# Swapping residues in a minibinder for a TetR family regulator

The target is a TetR family transcriptional regulator from Bacillales.

Target sequence: MKQSVKERIIETALDLFQQKGYHGVTIDEIVEKAKTSKGGFYHNFKSKDSLLYEIHDIFISHVLAETKQVYESYDSPILRLYNMLVSFTHVFDVYNRHITVFYDESAYLQDEYKDTIYQKRKEYRKLIERVIDDGKESKHFRSEISTSITTMAIIGLVNWTYKWYKSEGPLSMEEITAYFNDIVLRGIVTEVGLNEAKELQLIRLGENN

Starting binder: MPNWSPKQIKLLKEIAALFKEIAKALGDKGFSYEVILLFAAAIELYFFGFEDRKEREKILEELVKELKKELKKAKK

Folding the sequences together gives this model.
Amino acid sequence: MKQSVKERIIETALDLFQQKGYHGVTIDEIVEKAKTSKGGFYHNFKSKDSLLYEIHDIFISHVLAETKQVYESYDSPILRLYNMLVSFTHVFDVYNRHITVFYDESAYLQDEYKDTIYQKRKEYRKLIERVIDDGKESKHFRSEISTSITTMAIIGLVNWTYKWYKSEGPLSMEEITAYFNDIVLRGIVTEVGLNEAKELQLIRLGENN
Amino acid sequence: MPNWSPKQIKLLKEIAALFKEIAKALGDKGFSYEVILLFAAAIELYFFGFEDRKEREKILEELVKELKKELKKAKK
């Protein structure tokens, strides 16, 4: 597949930022390695700062879009939560370099860009909270659980994988996702919710209760 | 690490102590799914956090509350 100049710049920047850190990378180095010019760079990006912003925005916008699509595709809170977790871990597998830059280089975003990114992170978090609240209302999730804490837990399970996940390791991302879904669902469902999860074959491991 | 206020540092230390007390109370029984989820939430809060300092403190307080509930369950 033929890459655009913009795509080559982003791919090159991702590699360089990971290798040398944000401040260690110049526009000259980016354009040289992306096989373009300063003219090609400035046609696509206002500055190195806006390039960093776009890398962050690509990742969080994709995560948010995937989460919205899952929410709209299912009515069941159990299916919503299950498929949101599947979506999160798939995004981690595909967007590995974006995730690393997103979490490791965020300190270098200008304040106006930080606000935009954090609003999207908040929107993403709020959507998960809505799924948890809906499940509590429908009595599929236990009413005594904290929505905010449960949402933080789900996000924490997924986010931390960028620190330790290796594609050559003993577990695939699919297997890791299955463990995450078991932990989350078993930790929050009522008996009604557990029976639904079992009927839908979403609980696969450790049935000794 | 983000800039933690003295109150937030106190809450973080309390959270760590509560996990330790829950582990002692459970002995060989091991953590429940609920406690595992509280630990995951603590990890997210500590490493990835919120930009809003007031919301971060509120969530720390809520996590302490939930851990105290789990400690009571562990002690029976």
């Amino acid at each position: 597949m033929k890459q655009s100049v913009k795509e080559r710049i982003i791919e090159t920047a991702l590699d360089l930022f990971q290798q040398k850190g944000y401040h260690g990378v110049t526009i000259d180095e980016i354009v040289e390695k992306a096989k373009t010019s300063k003219g090609g760079f400035y046609h696509n990006f206002k500055s190195k700062d806006s390039l960093l912003y776009e890398i962050h925005d690509i990742f969080i916008s994709h995560v948010l879009a995937e989460t919205k699509q899952v929410y709209e595709s299912y009515d069941s809170p159990i299916l919503r939560l299950y498929n949101m977790l599947v979506s999160f871990t798939h995004v981690f597998d595909v967007y590995n370099r974006h995730i690393t830059v997103f979490y490791d280089e965020s300190a270098y975003l200008q304040d106006e860009y930080k606000d935009t990114i954090y609003q999207k992170r908040k929107e993403y978090r709020k959507l998960i909270e809505r799924v948890i609240d809906d499940g509590k209302e429908s009595k599929h999730f236990r009413s005594e659980i904290s929505t905010s804490i449960t949402t933080m837990a789900i996000i924490g399970l997924v986010n931390w994988t960028y620190k330790w996940y290796k594609s050559e390791g003993p577990l695939s991302m699919e297997e890791i996702t299955a463990y995450f879904n078991d932990i989350v669902l078993r930790g929050i469902v009522t008996e009604v919710g557990l029976n639904e999860a079992k009927e839908l074959q979403l609980i696969r491991l450790g049935e000794n209760n | 690490m983000p800039n933690w206020s003295p109150k937030q540092i106190k809450l973080l230390k309390e959270i760590a102590a509560l996990f330790k007390e829950i582990a002692k109370a459970l002995g060989d029984k091991g953590f429940s799914y609920e406690v595992i989820l509280l630990f995951a939430a603590a990890i997210e809060l500590y490493f990835f956090g919120f930009e809003d300092r007031k919301e971060r403190e509120k969530i720390l307080e809520e996590l302490v509350k939930e851990l105290k509930k789990e400690l009571k369950k562990a002690k029976k």

Every structure and outcome here is computed, and none has been measured in the lab.

## E34D

The binder's Glu34 lies against the target's Arg142 and forms a salt bridge. What does a shorter acid do?

Prediction: The modelled interface holds about steady. Asp34 keeps the salt bridge but loses the packing. The starting design remains the running best.

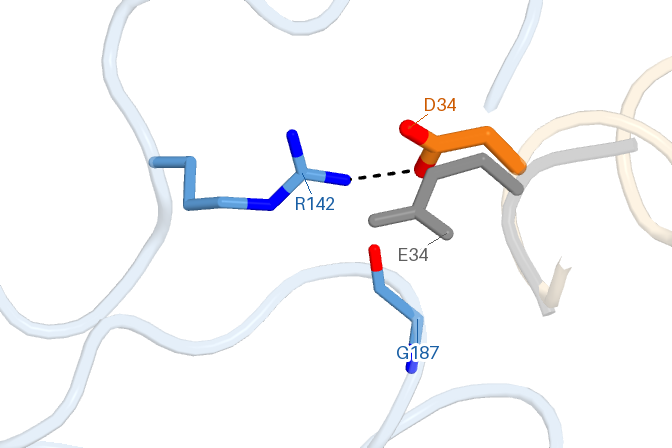
E34D beside the target's Arg142 and Gly187, with the old side chain gray, the new one orange and target residues blue. These views use one predicted model apiece and draw its polar contacts as dashes; the text follows the consensus of the predictions, so the two can differ.

## E44R/E62F

The binder's Glu44 touches the target's Met152, Ile155 and Gly156 and hydrogen-bonds to Asn159. Binder Glu62 hydrogen-bonds to target Ser146 and Ser148 and touches Ile149. How do arginine and phenylalanine compare?

Prediction: The modelled interface deteriorates sharply, leaving no reliable pose. One swap reverses a charge and the other removes hydrogen-bonding groups, so either could be responsible.

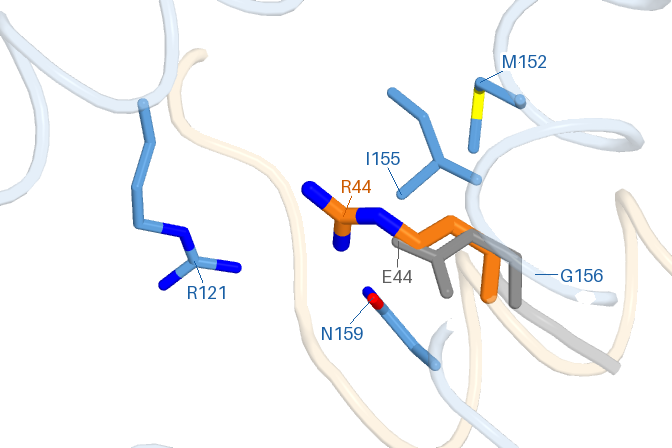
E44R with the target's Arg121, Met152, Ile155, Gly156 and Asn159.

## A40L

Ala40, on the binder's second helix, rests on the target's Ala153 and Leu157. What happens with leucine?

Prediction: The modelled interface deteriorates. Leu40 touches the same residues, but binder Leu37 loses the target's Ile183 and Val184. The branched side chain may nudge the helix out of place.

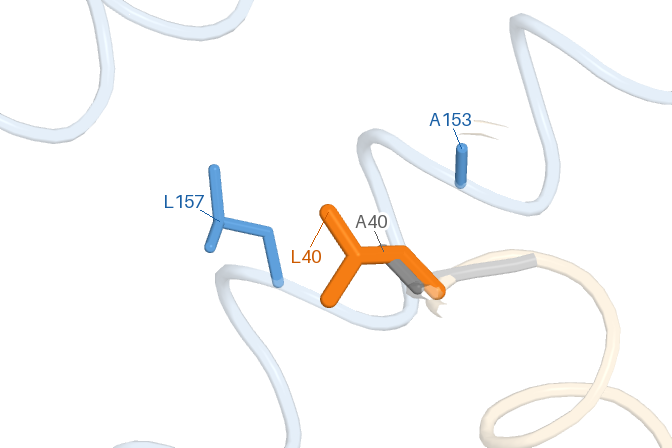
A40L with the target's Ala153 and Leu157.

## A41L

The binder's Ala41 sits against the target's Met152 and Ala153. How does leucine fare here?

Prediction: This variant deteriorates badly, with no dependable placement of the binder. The helices probably approach too closely to admit leucine.

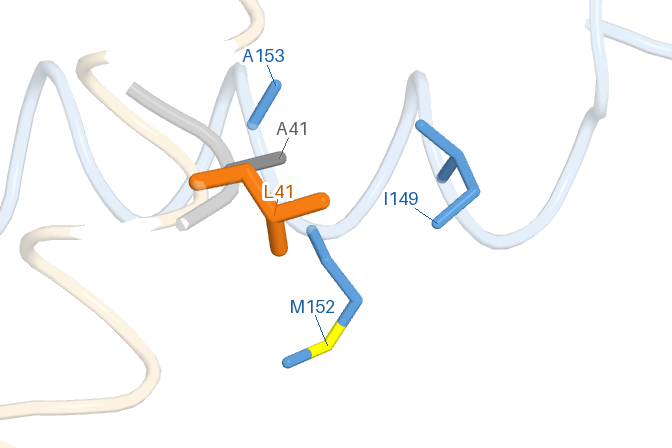
A41L with the target's Ile149, Met152 and Ala153.

## F47R

The binder's Phe47 leans on the target's Trp160. What if it becomes arginine?

Prediction: The modelled interface is essentially unchanged, and the swap is not kept. Arg47 still touches Trp160, adding a salt bridge to target Asp104 and a hydrogen bond to Tyr162. Repulsion from the target's nearby Lys163 may offset those gains.

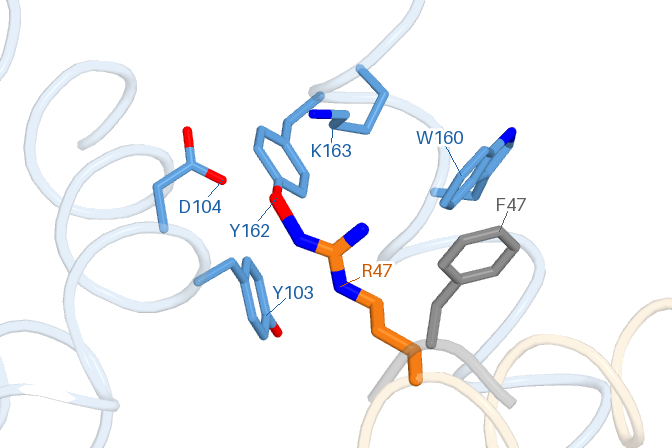
F47R with the target's Asp104, Trp160, Tyr162 and Lys163.

## L37W

The binder's Leu37 nestles among the target's Ala153, Ile183, Val184 and Gly187. What does tryptophan make of this hydrophobic site?

Prediction: A large deterioration follows, and no convincing complex forms in the model. The double ring is probably too big for the space.

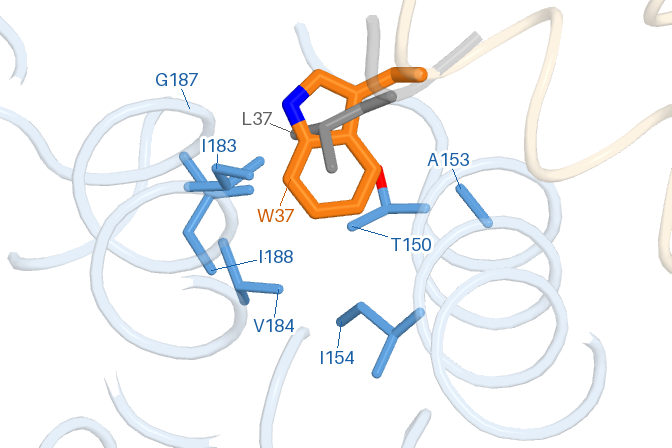
L37W with the target's Ala153, Ile183, Val184 and Gly187.

## F47L/I59Y

Binder Phe47 contacts the target's Trp160, while Ile59, on the binder's third helix, only grazes target Ile149. What do leucine and tyrosine change?

Prediction: The modelled interface stays about level. Leu47 keeps Trp160, and Tyr59 meets the target's Ser148 and Met152 and hydrogen-bonds to Arg125. The added contacts bring no clear net gain, so the starting design still leads.

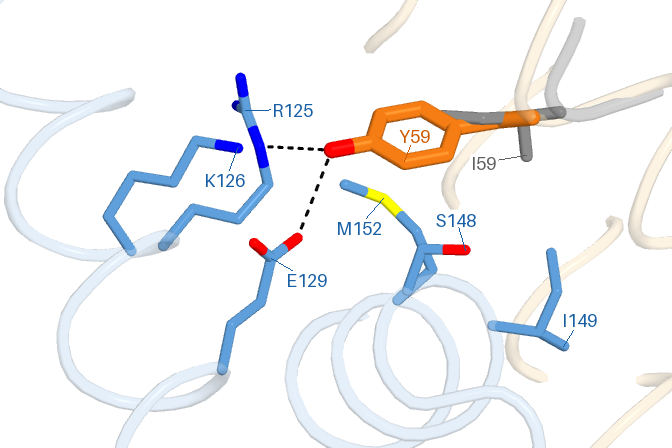
I59Y with the target's Arg125, Ser148, Ile149 and Met152.

## E34Y/A40M

Binder Glu34 pairs with the target's Arg142, and binder Ala40 touches target Ala153 and Leu157. How do tyrosine and methionine perform?

Prediction: The modelled interface improves, making this the running best. Tyr34 trades the salt bridge for packing on target Ile145 and a hydrogen bond to the Ser146 backbone. Met40 keeps alanine's partners, and its unbranched chain may adapt where leucine could not. Neither swap is tested alone, so the credit belongs to the pair.

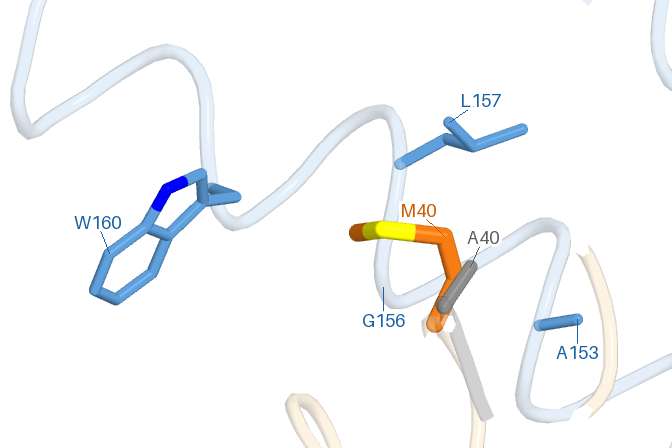
A40M with the target's Ala153, Gly156, Leu157 and Trp160.

## E62Y

The binder's Glu62 hydrogen-bonds to the target's Ser146 and Ser148 and lies against Ile149. What happens with tyrosine?

Prediction: The modelled interface deteriorates severely, and the pose becomes uncertain. A bulky ring probably fits poorly beside these serines, which would also be consistent with the earlier variant containing E62F.

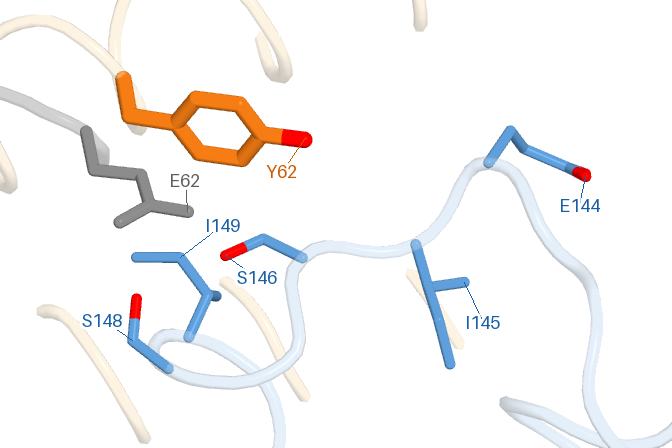
E62Y with the target's Ser146, Ser148 and Ile149.

## L37E

In the running best, binder Leu37 contacts the target's Ala153, Val184 and Gly187. How does glutamate compare?

Prediction: The deterioration is large, with no trustworthy pose. Burying a charge among nonpolar residues is probably too costly.

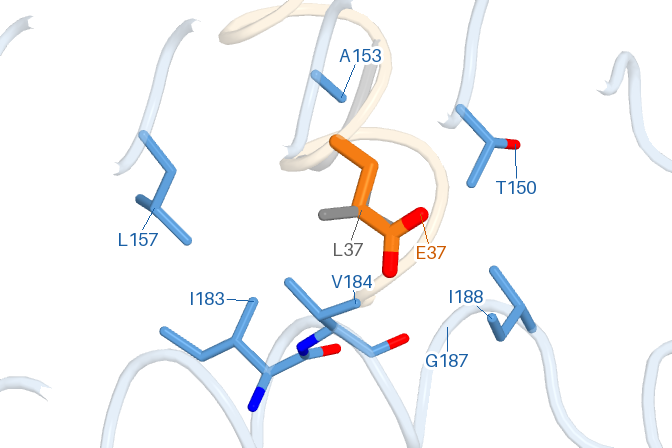
L37E with the target's Ala153, Ile183, Val184 and Gly187.

## I59L

The binder's Ile59 only brushes the target's Ile149 and Met152. What does moving its branch point do?

Prediction: The modelled interface improves, and this variant becomes the running best. Leu59 settles against Met152, although binder Glu62 loses its hydrogen bond to target Ser148. Tyrosine also reached Met152 without a gain in its paired variant, so leucine's particular shape or its preference for helices may matter.

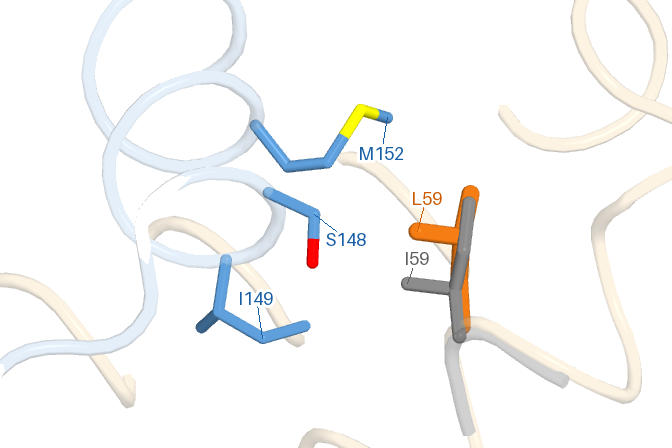
I59L with the target's Ser148, Ile149 and Met152.

## F48N/F50P

The binder's Phe48 lies among the target's Tyr103, Asn159, Trp160 and Tyr162. Binder Phe50 now contacts target Tyr103 and Ser106. What follows from asparagine and proline?

Prediction: The modelled interface deteriorates. Asn48 only skims the target's Arg121 and Trp160, and Pro50 finds no lasting partner. Binder Glu44 and Glu51 lose their salt bridges to Arg121. Lost aromatic packing is a plausible cause.

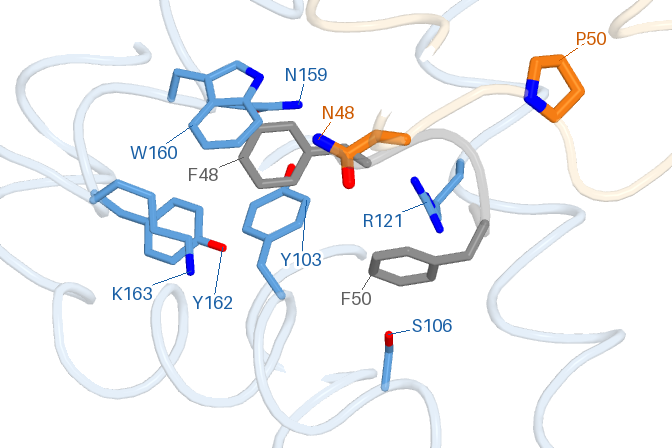
F48N/F50P with the target's Tyr103, Ser106, Arg121, Asn159, Trp160 and Tyr162.

## F50P

Binder Phe50 rests on the target's Tyr103 and Ser106. What does proline do with Phe48 left in place?

Prediction: Again the modelled interface deteriorates. Pro50 makes only glancing contact with target Tyr118, Arg125 and Met152. Binder Glu44 loses its bridge to Arg121, Phe48 leaves Asn159, and Leu59 leaves Met152. Proline may distort the helix end as well as removing a ring. Since it hurts alone, the cost of F48N remains unclear.

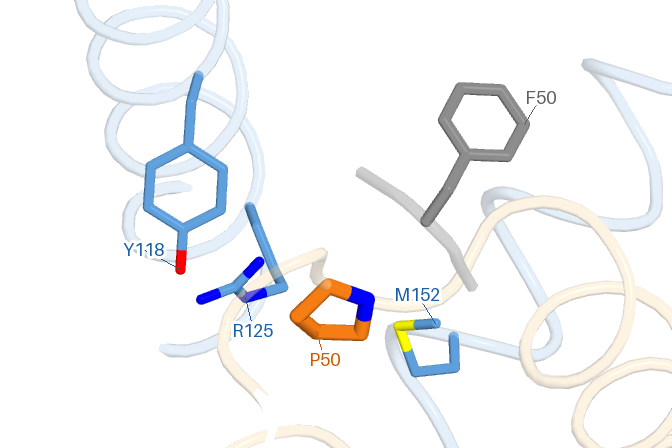
F50P with the target's Tyr118, Arg125 and Met152, the old binder overlaid on the new pose.

## K76Q

Lys76, the binder's last residue, has no persistent contact with the target. Does its charge matter?

Prediction: The modelled interface is much the same. Gln76 likewise finds no steady partner, and the running best keeps its lysine.

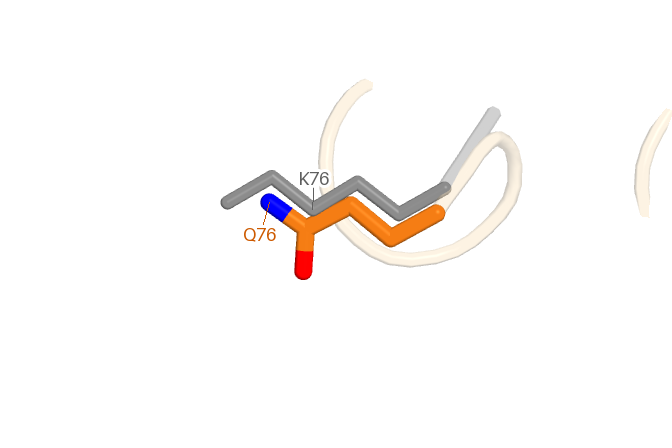
K76Q, with no target residue close enough to draw.

## L37V

Binder Leu37 contacts the target's Ala153, Ile183, Val184 and Gly187. How does the smaller valine fare?

Prediction: The modelled interface deteriorates. Val37 touches target Thr150 instead, and binder Met40 shifts from target Trp160 toward Ile183. Valine seems too short to fill a site that also disfavors greater bulk and negative charge.

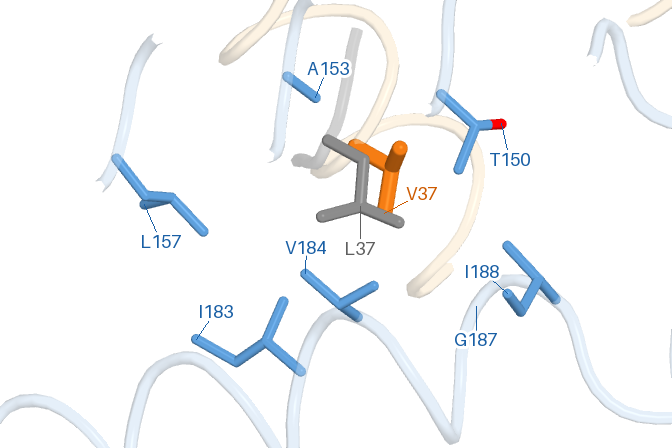
L37V with the target's Thr150, Ala153, Ile183, Val184 and Gly187.

## The final design

The best design carries E34Y/A40M/I59L. Its modelled interface is confidently predicted and greatly improved over the start.

Final binder: MPNWSPKQIKLLKEIAALFKEIAKALGDKGFSYYVILLFMAAIELYFFGFEDRKEREKLLEELVKELKKELKKAKK

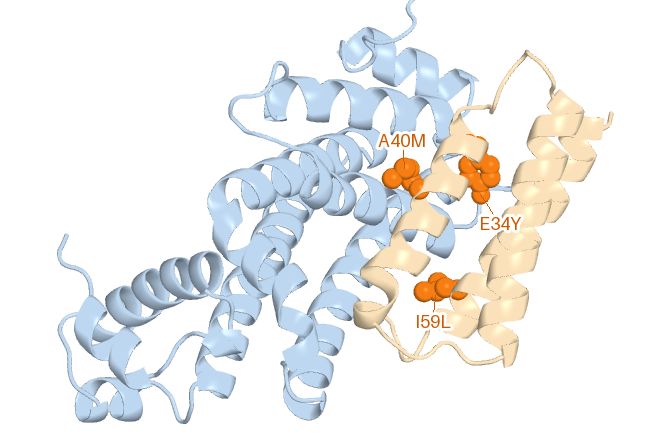
The final complex, with the target pale blue, the binder pale orange and the changed side chains as orange spheres.

## What this target wants

The predictions favor a closely fitted, largely hydrophobic helix along the target's Met152, Ala153, Leu157 and Trp160. On the binder, they favor leucine at 37 over tryptophan, glutamate or valine, and a small alanine at 41. Tyr34 and Met40 help as a pair, whereas leucine at 40 hurts. Leu59 suits the target's Met152.

Binder Phe48 and Phe50 supply aromatic packing around target Tyr103, and proline at 50 is best avoided. Binder Glu44, Glu51, Asp52 and Glu55 complement the target's Arg121 and Arg125, though none is tested alone. Beside target Ser146, the predictions favor keeping binder Glu62 and avoiding aromatic rings. Binder positions 47 and 76 appear more forgiving.